# Shaping a minibinder against glutamate racemase

The target is bacterial glutamate racemase, which supplies D-glutamate for the cell wall. The site combines helices, strands and loops, mixing hydrophobic and polar side chains.

Target sequence: MIGVFDSGDGGLTVLKALVRRLPEQDFLYLGDHARAPIGGRDPEDIYNLTVANIDYLFSQGCRLVLLACNTASAVALRRLQQTWLPQRDTELGQPGRRVLGVLVPMVEAIARVPWNSAGQSIEQQANPTRSRVAIFATRRTVETGSYPLEIGLRAPKVEVVQQACPELVARIEAGASRDELRGMVGRYVEALLAQMEGRIPDTAVLGCTHYPLVAPAFAGALPQGVELLDQPGLVAESLADYLSRHPAFDKKGGAQHAGPPVRRFITTGSAEYASEKASLFFGAPVTFEHCAF

Starting minibinder, 85 residues: MSKDSDSFYLDVNGKRVRIPSGSSPKSLIKILSRISNAKFDGNVLYFEFDGKKAEIDASNVKKLSDSERKLVLDLIDYYFYDYRW

Modelled complex:
Amino acid sequence: MIGVFDSGDGGLTVLKALVRRLPEQDFLYLGDHARAPIGGRDPEDIYNLTVANIDYLFSQGCRLVLLACNTASAVALRRLQQTWLPQRDTELGQPGRRVLGVLVPMVEAIARVPWNSAGQSIEQQANPTRSRVAIFATRRTVETGSYPLEIGLRAPKVEVVQQACPELVARIEAGASRDELRGMVGRYVEALLAQMEGRIPDTAVLGCTHYPLVAPAFAGALPQGVELLDQPGLVAESLADYLSRHPAFDKKGGAQHAGPPVRRFITTGSAEYASEKASLFFGAPVTFEHCAF
Amino acid sequence: MSKDSDSFYLDVNGKRVRIPSGSSPKSLIKILSRISNAKFDGNVLYFEFDGKKAEIDASNVKKLSDSERKLVLDLIDYYFYDYRW
Repeated sequence: MIGVFDSGDGGLTVLKALVRRLPEQDFLYLGDHARAPIGGRDPEDIYNLTVANIDYLFSQGCRLVLLACNTASAVALRRLQQTWLPQRDTELGQPGRRVLGVLVPMVEAIARVPWNSAGQSIEQQANPTRSRVAIFATRRTVETGSYPLEIGLRAPKVEVVQQACPELVARIEAGASRDELRGMVGRYVEALLAQMEGRIPDTAVLGCTHYPLVAPAFAGALPQGVELLDQPGLVAESLADYLSRHPAFDKKGGAQHAGPPVRRFITTGSAEYASEKASLFFGAPVTFEHCAF
Repeated sequence: MSKDSDSFYLDVNGKRVRIPSGSSPKSLIKILSRISNAKFDGNVLYFEFDGKKAEIDASNVKKLSDSERKLVLDLIDYYFYDYRW
């Protein structure tokens, strides 16, 4: 059973893509709604919150956990992998637990530099090139500089321009009209293009789990020929590849599966309220269970 | 070299580490044996090299030399490659 964590509802856009791509895989989604939003917390609080949610998912029998949150992935993942995870994994017994994020799949798609040895080298593809990449993300994600850093480490010749979209998450969650959201996205695209001083991106990235809900507005506002990437689909493909290389985490590769796929939804907040909002992000009715930790 | 074009795995203290094309196992092990306590804090990689504090500020990745960039990426791969993807 693969655990999927987000502080709120946006991670359900990722889970939707995971379920579509891996229909036989078991998933446990944890939304830490009692502690949301995390956007105003300092990095140490985000780290501690992330670790607590991972540990809870481990207690539920998850051996692989995906942080379906850009903020948690950017702020906490490397630190917990270097420090907390090895110690906790040993303490819990039967070591080999893993935690993954959502940043690396996007960076690999941009840089076309694979991390695996399963013969899926991007270098074997017919000269795929990205020279100018636009990143649309929350102000906090832009401020971390994680996308320019990770892309620059792997593909230093790729130009990366980031555009913060500070009100967009709030207006999406408030149920703002399609026309209002289209107007907002138009202004963010105009601001990005102004930063680029007449150069046009060949690729645009929606670096927030809420932005798939307004992908048509981005596609309509961007110049013709710009390839629009989104995170849910790329993360789902990357996880499928990961499971092919790590069969112990794959339901089909393990000796432990019989019966229909498990789908559990857990919240630290109101189960009724979380269930009411979930269909917007997941695209189907879901019922949350309540937990406390 | 042709052997460097082949990806292979090195077992370091019970952990499988993938060696990317263009890196040799002896070069990576030699560099890593001199580095300790590596961590990221924001966009700065802090570590000890031969027991002395060192850092690489990757907040502007364009200012990194090719050697610095490769070292940062190798340390990322070594410390948590198995945990990321």

All structures here are computed, and each binding change is a model's estimate of the interface rather than a measurement. Each step edits the parent, the best binder so far. The first parent has no reliable pose on the target.

## Step 1: A58N and R69K

Here is the call for A58N and R69K: predicted binding is down. A loop alanine turns polar, and an arginine in the binder's third helix becomes lysine. Neither design docks convincingly, so contacts cannot say why.

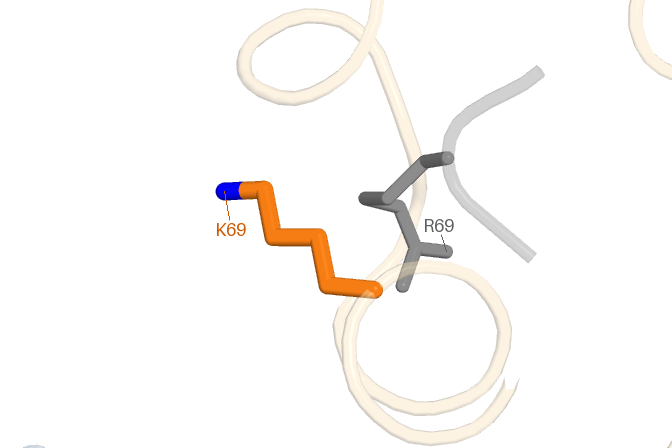
R69K, with the old binder overlaid on the new pose and no target residue near enough to draw; close-ups show old side chains in gray, new in orange and target residues in blue. Throughout, dashed lines are the polar contacts of just the one model drawn; the text counts only contacts that most of the models share.

## Step 2: V61Q and L64I

What V61Q and L64I do, basically, is reduce predicted binding. One hydrophobic loop residue becomes polar and another shifts its branch point. Again there is no dependable pose to interpret.

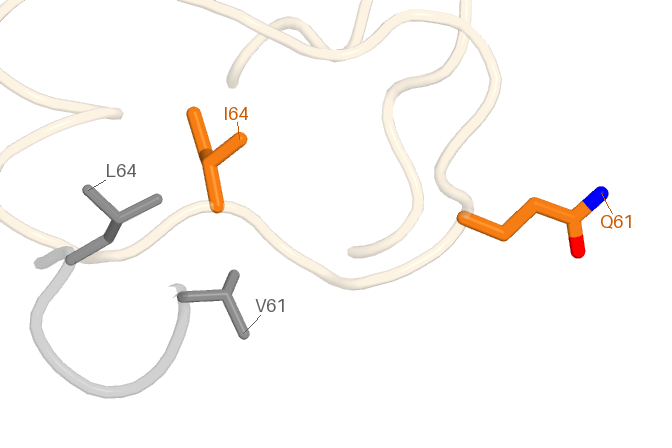
V61Q and L64I, with the old binder overlaid on the new pose and no target residue in range.

## Step 3: L73Q and Y83D

Think of L73Q and Y83D as a predicted downgrade to binding. They remove hydrophobic surface from the third helix and the tail, but placement stays too uncertain to link this to the loss. The starting design remains the parent.

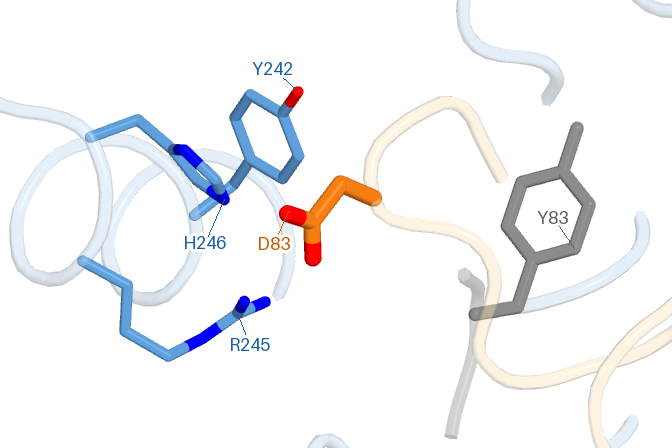
Y83D near target Y242, R245 and H246, with the old binder overlaid on the new pose.

## Step 4: F40W and R84Y

The predicted binding call for F40W and R84Y is a large gain. A credible pose appears. Binder W40, on the third strand, packs against target R78 and L149, and its backbone hydrogen-bonds to target Q82. In the tail, Y84 packs and hydrogen-bonds with target R78 and E150.

Broad rings can lie along arginine, and dropping R84 may spare a repulsion with target R78, though neither edit is tested alone. Both carry forward.

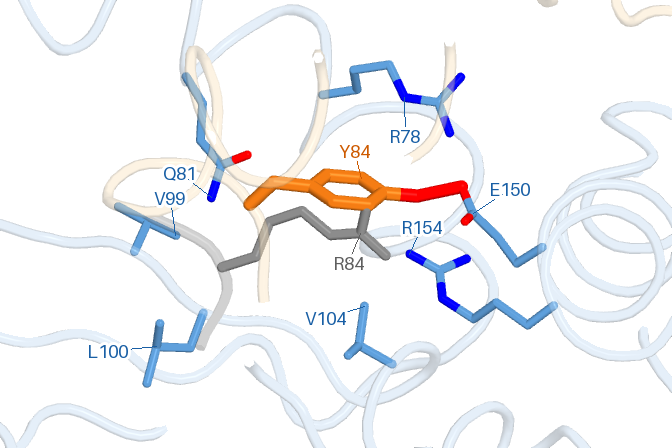
R84Y among target residues including R78, E150 and R154.

## Step 5: A58L, Y81F and Y84T

Here is the call for A58L, Y81F and Y84T: predicted binding is sharply down. The pose becomes unreliable. In the parent, A58 and Y81 only graze target L149 and H246, respectively. That makes Y84T the likeliest cause, since threonine lacks the ring and reach that engage target R78 and E150. The parent stays.

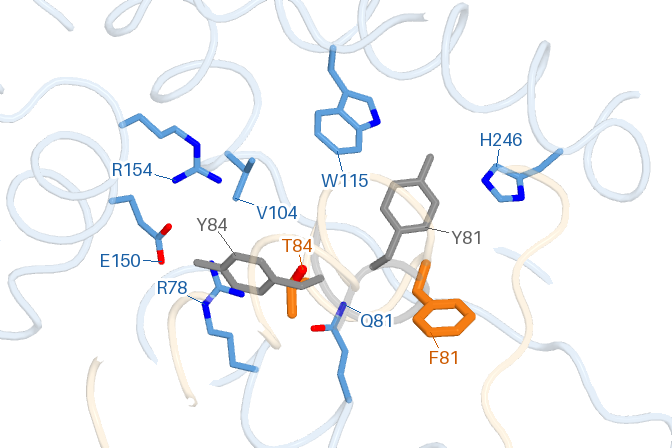
Y84T and Y81F with target R78, E150 and H246.

## Step 6: D77S, D82Y and Y83T

What D77S, D82Y and Y83T do, basically, is cut predicted binding severely. In the parent, helical D77 touches target A118 and hydrogen-bonds to its backbone. The backbones of binder D82 and Y83 bond to target R98 and Q81, respectively, and Y83 rests on target Q81 and P86. The variant has no trustworthy pose, so blame cannot be divided. The parent stays.

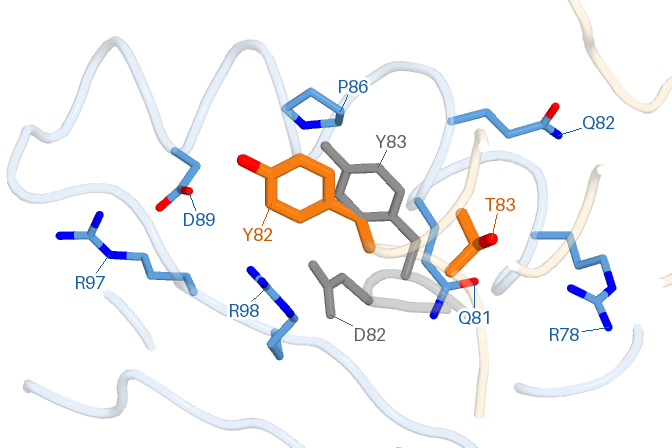
D82Y and Y83T near target Q81, P86 and R98.

## Step 7: I29E and Y81P

Think of I29E and Y81P as a predicted upgrade to binding. Position 29, in the second helix, makes no lasting target contact either way. P81 brushes target N116 instead of H246, and the tail gives up its backbone bonds to target R98 and Q81 and its packing on P86.

The contacts do not explain the gain, although proline may usefully restrict the tail. Both edits carry forward.

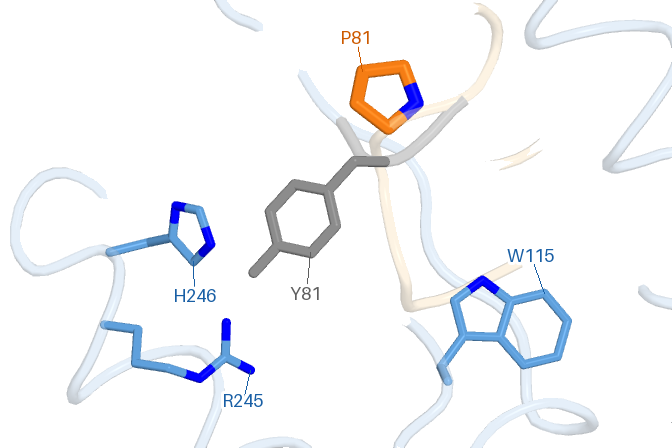
Y81P with target W115, R245 and H246.

## Step 8: D77K and W85F

The predicted binding call for D77K and W85F is a large loss. K77 loses the hold on target A118 and merely skims W115. The binder's terminal ring moves from target R78 and W115 to L100, G101 and S238, while binder Y83 gains a hydrogen bond to target E150.

Lysine cannot accept a backbone hydrogen bond as aspartate can, which may matter, but the ring's move confounds the comparison. The parent stays.

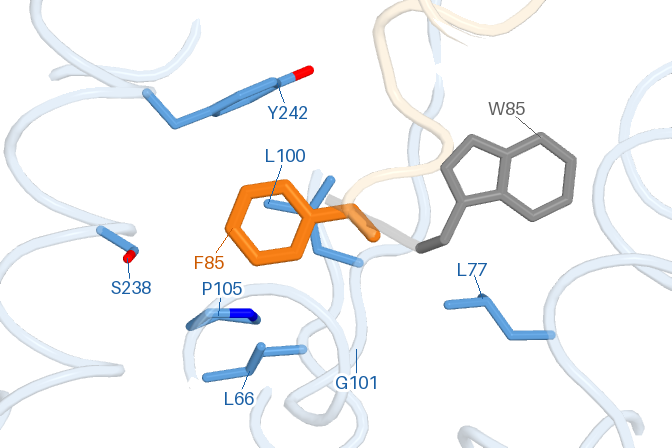
W85F with target residues including L100, G101 and S238.

## Step 9: S33K, D74Y and W85F

Here is the call for S33K, D74Y and W85F: predicted binding is up. Position 33, in the second helix, still has no stable target contact. On the third helix, Y74 packs against target A118 and G119, which aspartate hardly reached. F85 keeps target R78 and W115, adds S146 and E150, and forms backbone hydrogen bonds with target L103 and V104. Binder W40 loses target L149.

W85F is evidently tolerable with D77 intact, pointing to D77K as the trouble in step 8. All three edits carry forward.

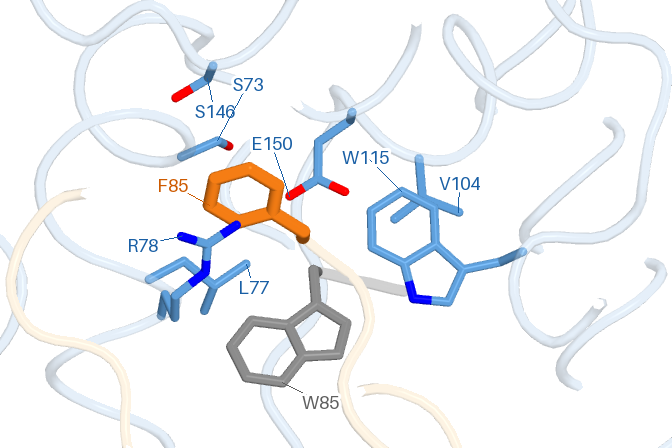
W85F with target R78, V104, W115, S146 and E150.

## Step 10: S67G, V72I and Y83Q

What S67G, V72I and Y83Q do, basically, is boost predicted binding. On the third helix, position 67 stays clear of the target, while I72 keeps valine's contact with target L153 using a larger side chain. Q83 still rests on target Q81 but loses tyrosine's hydrogen bond to that backbone.

Binder F85 gains target S238 and L239, so better seating of the terminal ring may contribute. These edits carry forward together.

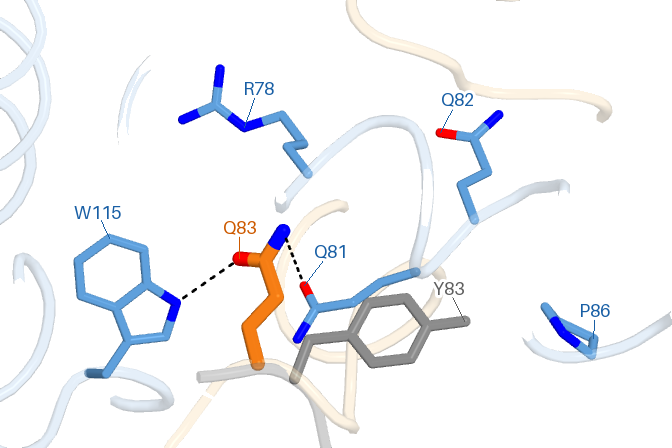
Y83Q with target Q81 and nearby R78, Q82 and W115.

## Step 11: R69F, L73V and D77Y

Think of R69F, L73V and D77Y as a major predicted downgrade to binding. No convincing pose survives. In the parent, R69 hydrogen-bonds to the backbone of target L153 and packs on L153 and P156. L73 contacts target A118, L153 and R154. D77 lies against target N116 and A118 and bonds to the S117 and A118 backbone.

Changing all three probably dismantles this helix's binding face. The parent stays.

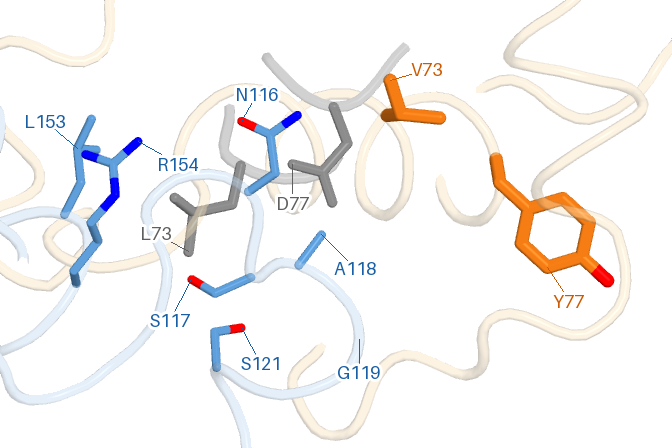
D77Y and L73V overlaid on the parent's pose, near target S117, A118, L153 and R154.

## Step 12: K70Y, Y74V and D77H

The predicted binding call for K70Y, Y74V and D77H is a loss. Y70 keeps target I122 and adds E123, but V74 gives up packing on target A118 and only grazes G119. H77 loses aspartate's backbone bonds, and binder F85 loses target V104. The weakened grip around target A118 plausibly outweighs the new contact. The parent stays.

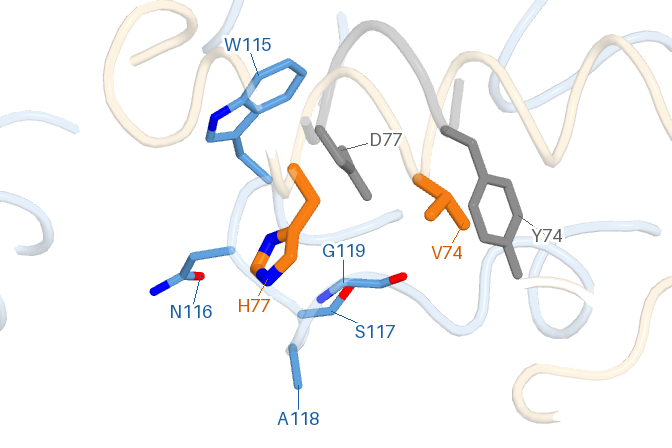
D77H and Y74V beside target N116, S117, A118 and G119.

## Step 13: V61M, R69L and Y84E

Here is the call for V61M, R69L and Y84E: predicted binding is steeply down. M61 preserves valine's contacts with target L149, G152 and L153. L69 scarcely reaches target L153, and its side chain cannot donate arginine's hydrogen bond. E84 trades ring packing on target W115 for packing and a hydrogen bond with N116.

Binder F85 gains target G101, but D77 loses its bond to target S117 and Q83 leaves target Q81. R69L and Y84E are the likelier culprits. The parent stays.

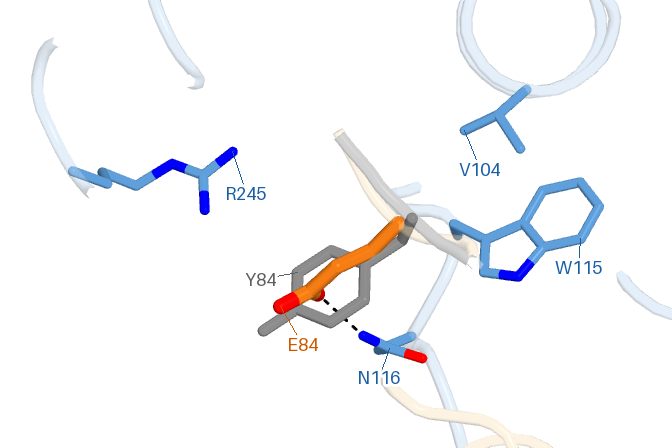
Y84E near target W115 and N116.

## Step 14: A38V and D77K

What A38V and D77K do, basically, is greatly reduce predicted binding. Loop position 38 has no persistent target contact in either form, while K77 loses all of aspartate's. Binder N43 also lets go of target T144 and L149, and F85 of target V104. As in step 8, losing a short hydrogen-bond acceptor seems the best explanation. The parent stays.

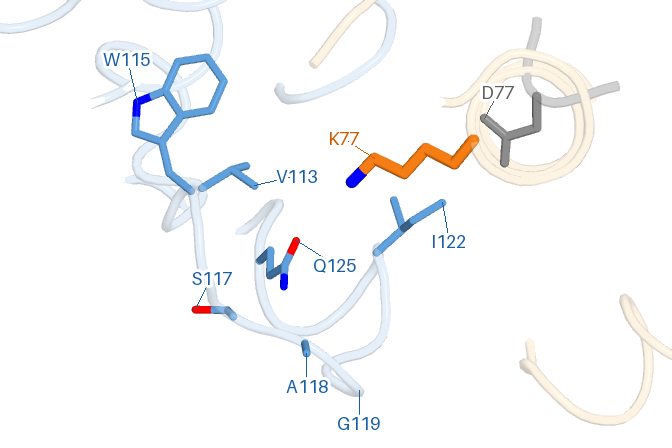
D77K near target S117, A118 and G119.

## What the target wants

The best design comes from step 10, with a confident modelled interface and far better predicted binding than the start.

Its sequence: MSKDSDSFYLDVNGKRVRIPSGSSPKSLEKILKRISNAKWDGNVLYFEFDGKKAEIDASNVKKLSDGERKLILYLIDYYFPDQYF

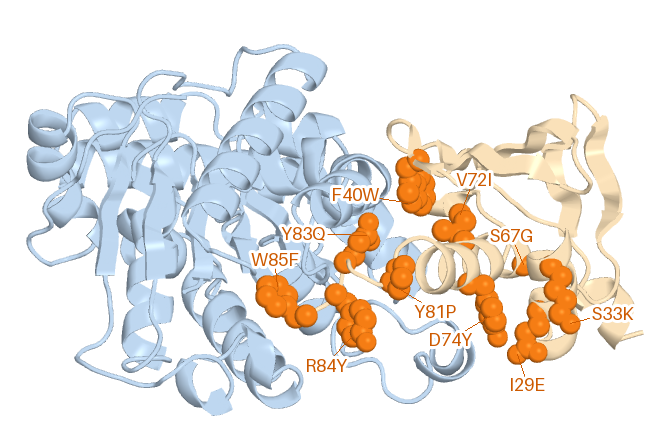
The final complex, with the target pale blue, the binder pale orange and side chains changed from the start as orange spheres.

The predictions favor a third helix with hydrophobic I72 and L73 against target L153, supported by binder V61, and aromatic Y74 on target A118. Two polar side chains grip exposed target backbone: donor R69 at L153, and acceptor D77 at S117 and A118. Binder N43 adds a bond to the backbone of target T144.

They also favor rings elsewhere: W40 on target R78 and L149, Y84 on target W115, and F85 in a largely hydrophobic pocket formed by target L66, L100, V104, P105, S238, L239 and Y242.

They disfavor replacing D77, especially with lysine, putting hydrophobic residues at 69, or removing the ring at 84. Because the edits come in groups, each single-position preference remains an inference.